Side-chain swaps in a minibinder against an MmcQ/YjbR family protein

The binder covers a surface of strands, loops and a short stretch of helix on an MmcQ/YjbR family DNA-binding protein from Micromonosporaceae. Aromatic side chains and prolines lie there among charged groups, most of them basic. The binder is a helical miniprotein of 71 residues. All structures and outcomes here are computed, and none has been confirmed by experiment.

Target sequence: MVSPETVSSIALSLPGAHQSAHFDVTDFRVSNKIFCTLPKPGVMGMRIDVAEQAALISEDPATFSAPDNRYGQSGWTFVELATVDPAQLRELITDAWRRLASKKLQAELDEAAAS

Starting binder sequence: SKEDERYLYNMIATEFEDLVDEKKEGATAENPTGVTKAEVRDFLREAAKMLKSPKLQRMMREFVVDFLASQ

Here is the predicted structure of the unmutated complex.
Amino acid sequence: MVSPETVSSIALSLPGAHQSAHFDVTDFRVSNKIFCTLPKPGVMGMRIDVAEQAALISEDPATFSAPDNRYGQSGWTFVELATVDPAQLRELITDAWRRLASKKLQAELDEAAAS
Amino acid sequence: SKEDERYLYNMIATEFEDLVDEKKEGATAENPTGVTKAEVRDFLREAAKMLKSPKLQRMMREFVVDFLASQ
Repeated sequence: MVSPETVSSIALSLPGAHQSAHFDVTDFRVSNKIFCTLPKPGVMGMRIDVAEQAALISEDPATFSAPDNRYGQSGWTFVELATVDPAQLRELITDAWRRLASKKLQAELDEAAAS
Repeated sequence: SKEDERYLYNMIATEFEDLVDEKKEGATAENPTGVTKAEVRDFLREAAKMLKSPKLQRMMREFVVDFLASQ
């Protein structure tokens, strides 16, 4: 089980990350682009590559789902925090950030990990 | 539910931000955001089909105007 505070802690630890919102849905951004969100209690949202999204849903449908609309078809994915493996979640959040972060920011993360 | 529609709003707003970012490469002095009035109108029409709440429809229009002005 992962708390929303744990999601926030992971997201905000990443270089250049900051918290924002559309309406009252909390999101986390790098270079002002969203890499994950907290849309409702117990759920994290993120954009995942469509092939990876399909694999995650197939392998663990209790944890991973997609909205039944064009956003789900394009990779928006819901993650159930009660059932997700915490190490997997950290990896997913970091990967989402890495897809949007500049090479400079990626190097900052890699250098901090090497220290 | 109302929570689902708020998340839908969030996804729609995010799509508009992505559209503007993509279009900035075509920006000019006359159109610094790169999006046309027709594109904005079409976006808002499609958003209104998805958002059932008149309040959220108004908020989306205000968001779009404010976001373009901030660019």

In the starting design, binder helix 1 supplies most of the interface, while helix 2 reaches target Tyr71 and helix 3 meets target His22 and Phe23. Each mutant is made from the best design so far and compared with it.

The swap Y7R, in helix 1, is predicted to weaken binding greatly. Binder Tyr7 rests against target Pro39 and Phe78, whereas the arginine mutant cannot be placed reliably on the target, so its contacts are unknown. A charged group is probably a poor substitute for a ring on this nonpolar patch.

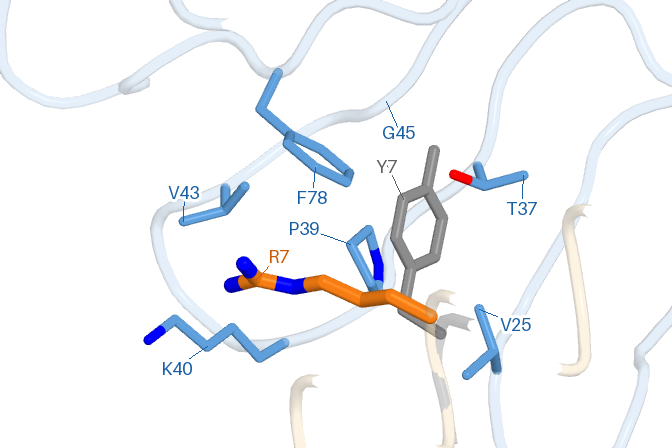
Y7R near target Pro39 and Phe78, with the old side chain gray, the new one orange and target residues blue. These views use one predicted model apiece and draw its polar contacts as dashes; the text follows the consensus of the predictions, so the two can differ.

A mutant combining D4E, L8M and L56Q has lower predicted affinity. Beforehand, binder Asp4 only grazes target Lys40, Leu8 lies against target Tyr71, and Leu56 in helix 3 meets target Phe23. The new arrangement is uncertain. Replacing either leucine could disturb packing against an aromatic ring, but the effects cannot be separated.

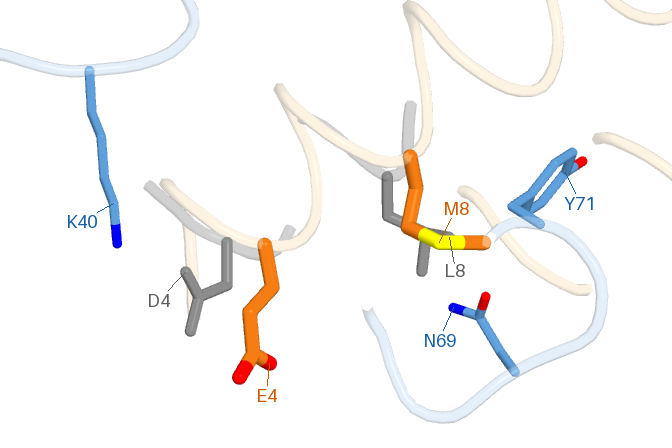
L8M and D4E with target Lys40, Asn69 and Tyr71.

With E15G, the design is less likely to bind, by the model. Glu15 in binder helix 1 forms a salt bridge with target Arg70 and both touches and hydrogen-bonds to target Tyr71. No dependable pose emerges for the mutant, but glycine has no side chain to make these contacts and also tends to destabilize helices.

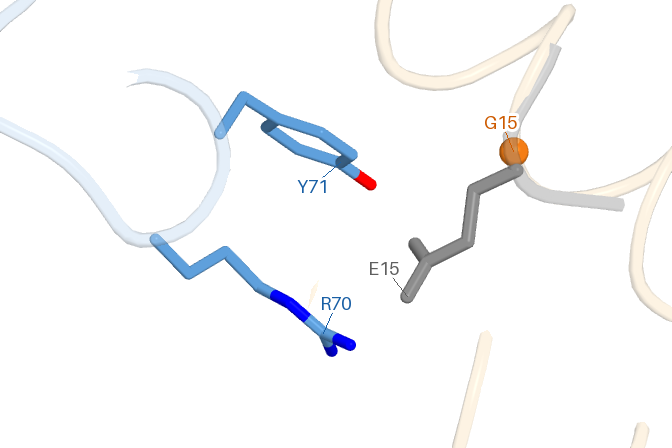
E15G beside target Arg70 and Tyr71.

Predicted binding is weaker when R6L, E17M and L56V are made together. Binder Arg6 pairs with target Asp24 and, like binder Leu56, touches target Phe23. Binder Glu17 pairs with target Arg29 and hydrogen-bonds to target His22. The mutant's contacts are unresolved, though removing charges that complement the target is a plausible cost.

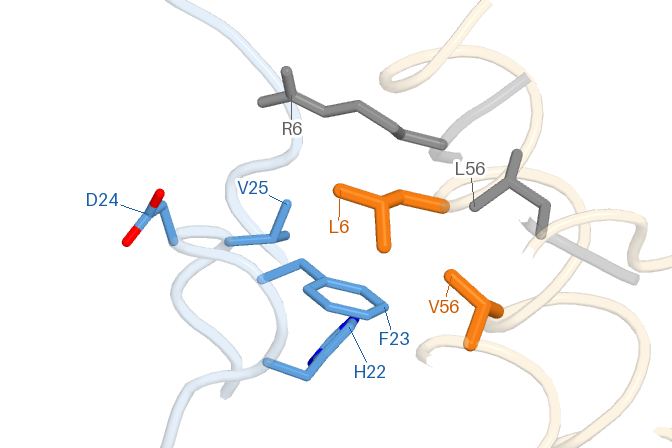
R6L and L56V near target Phe23 and Asp24.

The combination of M11R, D21L and M50Y lowers predicted affinity. Binder Met11 nestles among target Pro67, Tyr71 and Trp76, Asp21 forms a salt bridge with target Lys33, and Met50 in helix 2 leans on target Tyr71. Arginine may be ill suited to the nonpolar site around position 11, but the pose is unreliable and no single swap can be blamed.

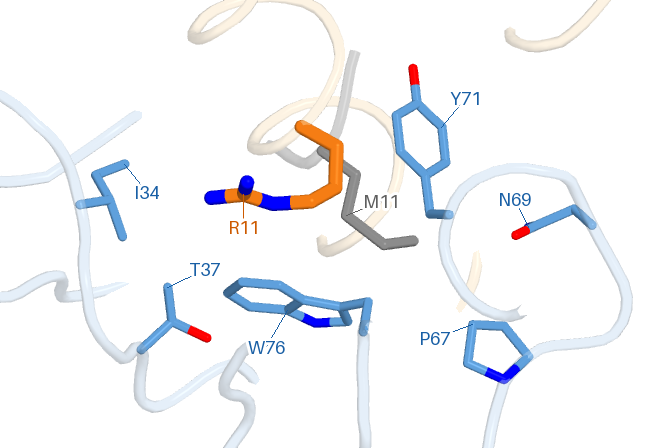
M11R among target Pro67, Tyr71 and Trp76.

I12K alone makes predicted binding much weaker. Ile12 in binder helix 1 contacts the ring of target Tyr71, and the lysine mutant has no well-defined placement. A positive charge may be unwelcome here, next to a stretch of target that also carries Arg70.

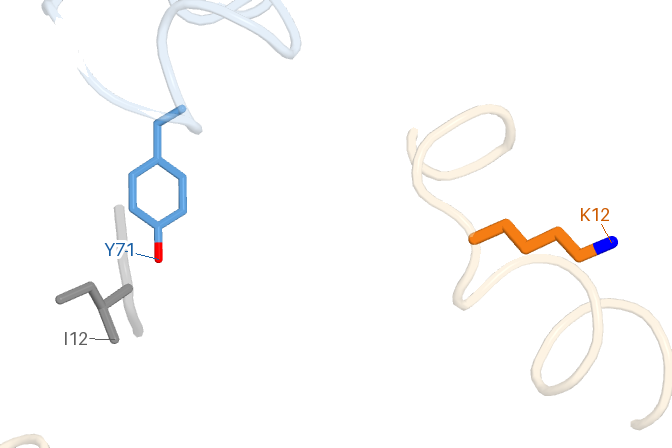
I12K, overlaid on the earlier design's pose, beside target Tyr71.

The mutant carrying R6L, D18Q and M50V is far less likely to bind, by the model. It gives up the charges that pair binder Arg6 with target Asp24 and binder Asp18 with target Arg47, and it shortens the helix 2 side chain that reaches target Tyr71. Any of these could contribute, and the new contacts cannot be read with confidence.

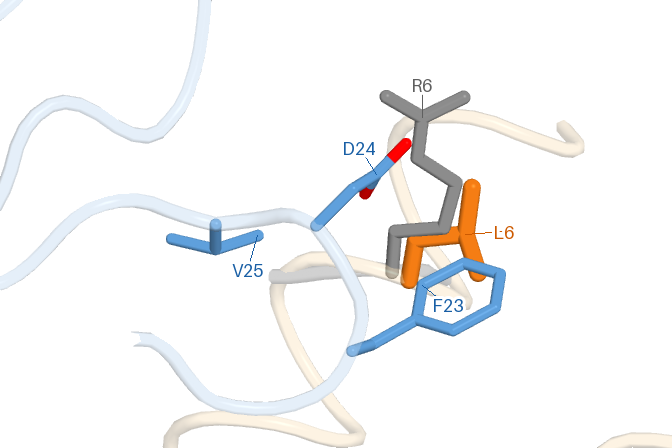
R6L, overlaid on the earlier design's pose, with target Phe23, Asp24 and Val25.

M59Q, in helix 3, is predicted to weaken binding. Binder Met59 lies against target Phe23, while the position of the glutamine is uncertain. The side chains are similar in length, which suggests that the ring prefers a nonpolar thioether to a polar amide.

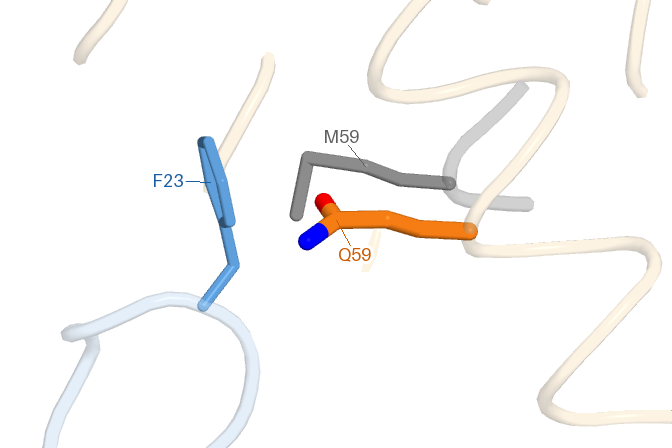
M59Q next to target Phe23.

Predicted affinity is much lower with R6W. Binder Arg6 offers a hydrocarbon stem to target Phe23 and a positive tip to target Asp24, and the mutant finds no trustworthy pose. Tryptophan could in principle pack with the ring, so the lost charge or the added bulk is the likelier cause.

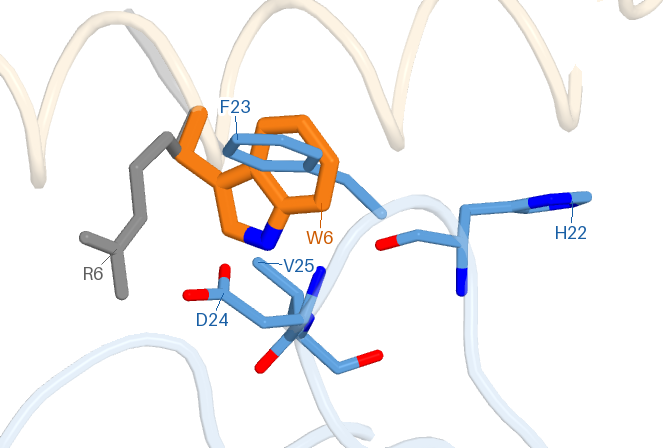
R6W, overlaid on the earlier design's pose, near target His22, Phe23 and Asp24.

Together, R6N, E15Y and F63H are predicted to weaken binding sharply. The swaps remove the binder's charged partners for target Asp24 and Arg70, and put a more polar ring where Phe63 of helix 3 meets target His22. The resulting complex is too uncertain to show which change matters most.

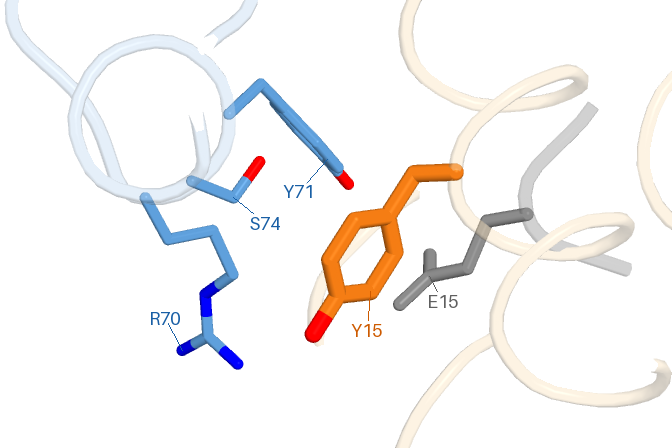
E15Y with target Arg70, Tyr71 and Ser74.

N10H, in helix 1, is predicted to strengthen binding. Binder Asn10 touches target His22 and Val25. The histidine instead hydrogen-bonds to target Asp27 and the Val25 backbone, and also reaches target Thr37 and Trp76. A ring that can both pack and hydrogen-bond seems to suit these partly polar strands. The binder shifts as well: its Tyr7 gains a hydrogen bond to target Lys40, its Arg6 and Tyr9 move from target Phe23 to Val25, and its Ile12 leaves target Tyr71. N10H is carried forward.

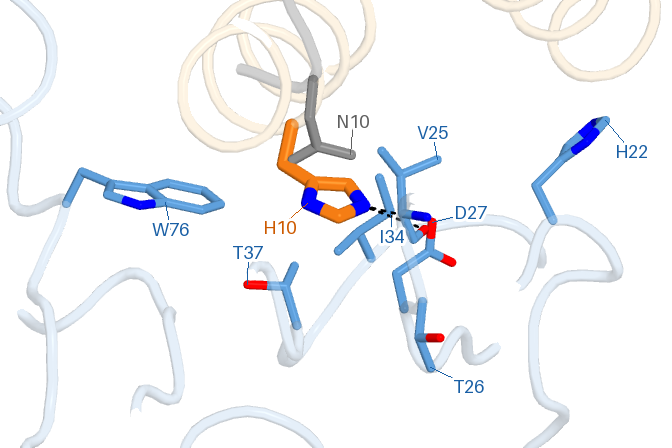
N10H among target Val25, Asp27, Thr37 and Trp76.

Adding Y9L at the neighboring position raises predicted affinity. Binder Tyr9 lies against target Val25, whereas the leucine contacts target Phe23. The pose adjusts again, bringing binder His10 against target His22. Target Lys40 leaves binder Tyr7 for a contact with binder Glu3 and a salt bridge with binder Asp4. The smaller side chain may let the helix settle more comfortably beside the Phe23 loop. This mutant becomes the best design so far.

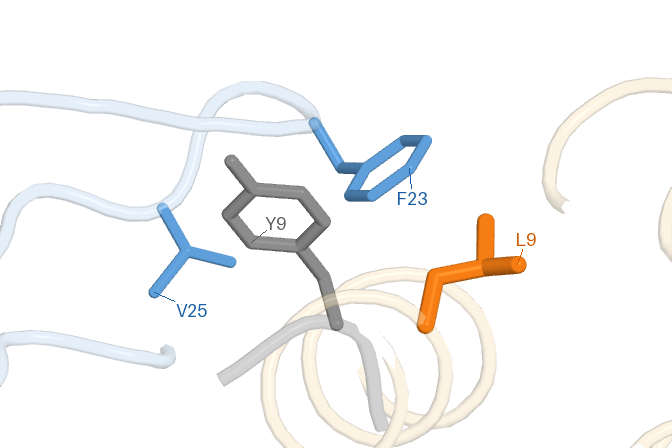
Y9L with target Phe23 and Val25.

T14H leaves predicted binding about the same. Threonine and histidine at this helix 1 position both contact target Ile34. Elsewhere, binder Met11 loses target Pro67 and binder Asp18 loses its salt bridge to target Arg47. The contacts do not explain why these losses cost so little. Thr14 is retained.

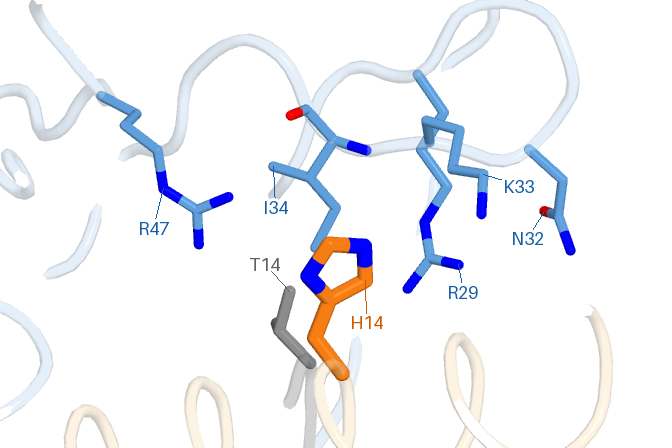
T14H near target Ile34 and Arg47.

With Y7I, E15L and M59E, predicted binding is much weaker. Binder Ile7 keeps the tyrosine's contacts with target Pro39 and Phe78 and adds Lys40. Binder Leu15 still touches target Tyr71 but loses the hydrogen bond to it and the salt bridge to Arg70, while binder Glu59 scarcely reaches target Phe23. The earlier single swaps at positions 15 and 59 suggest that the cost lies there.

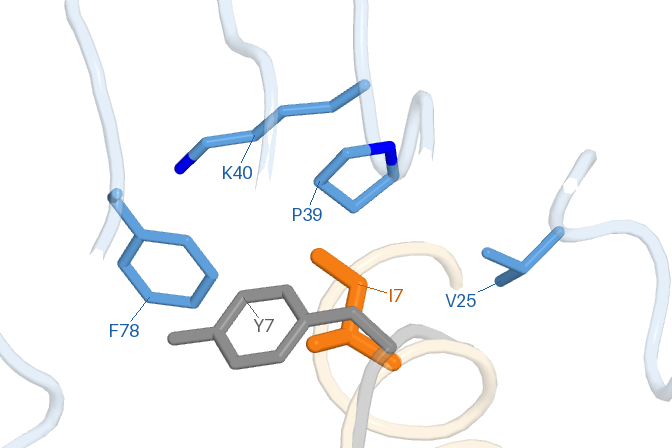
Y7I near target Pro39, Lys40 and Phe78.

Predicted affinity is essentially unchanged by E3A, near the start of helix 1. Binder Glu3 rests on target Lys40, whereas alanine only brushes it and Pro39, and binder Met50 picks up a contact with target Arg70. The glutamate appears to contribute little, and the swap is not kept.

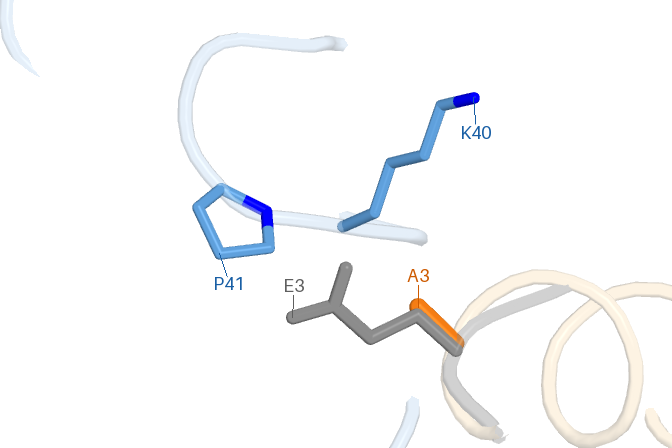
E3A beside target Lys40 and Pro41.

The mutant with Y7I, I12Q and D21N is more likely to bind, by the model. Binder Ile7 again adds target Lys40 to the contacts with Pro39 and Phe78. Binder Gln12 lies against target Tyr71, as Ile12 does in the best design so far. Binder Asn21 gives up the salt bridge to target Lys33 and just grazes Asn32. Binder Met11 gains target Phe78 and Thr14 gains target Trp76, although Asp4 no longer pairs with target Lys40. Closer packing along helix 1 may outweigh the lost salt bridges, but no swap can be credited alone. All three are carried forward.

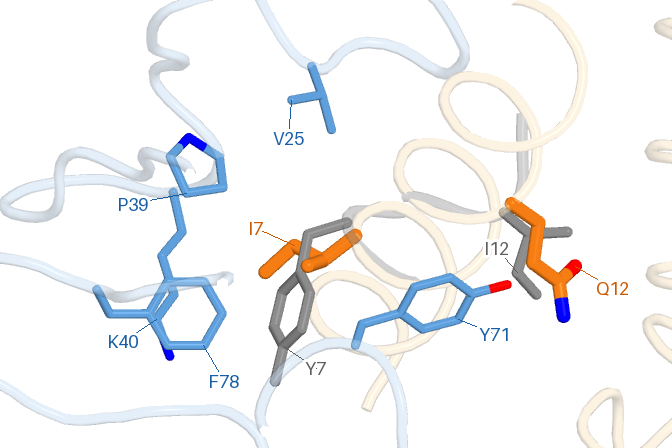
Y7I and I12Q with target Pro39, Lys40, Tyr71 and Phe78.

L8F lowers predicted affinity. Leu8 in binder helix 1 sits against target Tyr71, while phenylalanine loses that contact and only skims target Asn69. The larger, rigid ring apparently cannot use the space that leucine fills, so Leu8 stays.

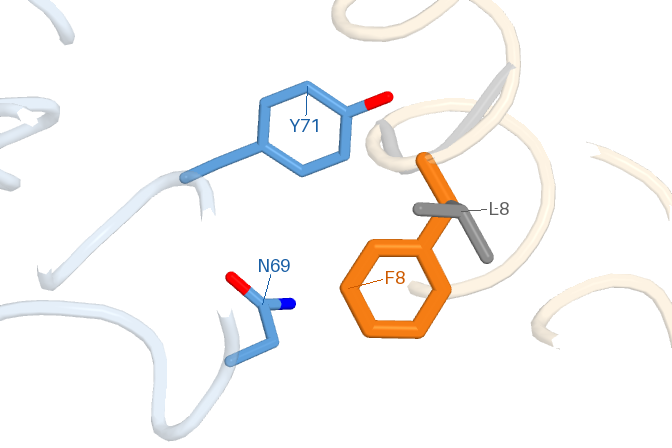
L8F near target Asn69 and Tyr71.

E15A is predicted to weaken binding. The binder's alanine loses the salt bridge to target Arg70 and the hydrogen bond to Tyr71, whose ring it hardly reaches, and binder Met11 slips away from target Phe78. Because alanine favors helices, this suggests that the missing glutamate contacts also mattered in E15G. Glu15 is kept.

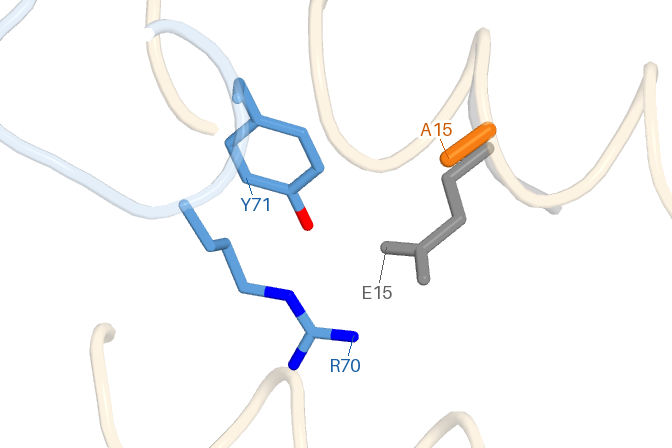
E15A beside target Arg70 and Tyr71.

The best design overall carries Y7I, Y9L, N10H, I12Q and D21N. Its predicted binding is much stronger than that of the starting design, and its interface is modelled with confidence.

Final binder sequence: SKEDERILLHMQATEFEDLVNEKKEGATAENPTGVTKAEVRDFLREAAKMLKSPKLQRMMREFVVDFLASQ

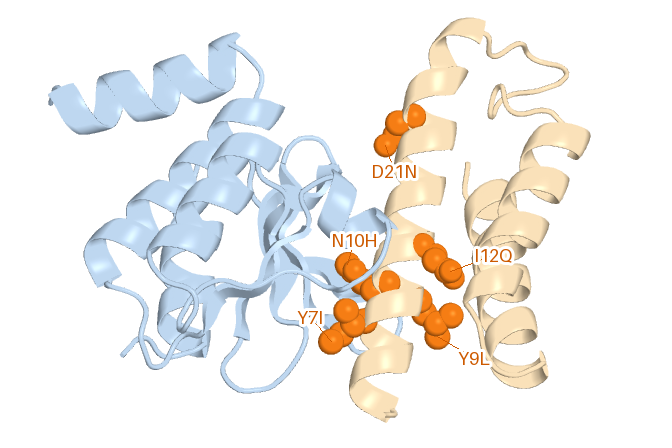
The whole final complex, with the target pale blue, the binder pale orange and side chains that differ from the start as orange spheres.

Against this target, the predictions favor a binder whose first helix lays moderately sized nonpolar side chains on the exposed rings. Binder Ile7 covers target Pro39 and Phe78, Leu8 meets target Tyr71, Leu9 meets target Phe23, and Met11 sits among target Pro67, Tyr71, Trp76 and Phe78. From the other helices, binder Met50 adds to the packing around target Tyr71, and Met59, Met60 and Phe63 gather around target Phe23. The best-supported polar choices are binder His10, hydrogen-bonded to target Asp27, and binder Glu15, which engages target Arg70 and Tyr71. Binder Glu17 and Asp18 pair with target Arg29 and Arg47, though neither is varied alone.

The predictions disfavor positive charge at binder positions 7 and 12, although neutral glutamine is accommodated at 12. They also argue against tryptophan at 6, phenylalanine at 8, a polar side chain at 59 and removal of the glutamate at 15. Binder positions 3, 14 and 21 appear more tolerant of change.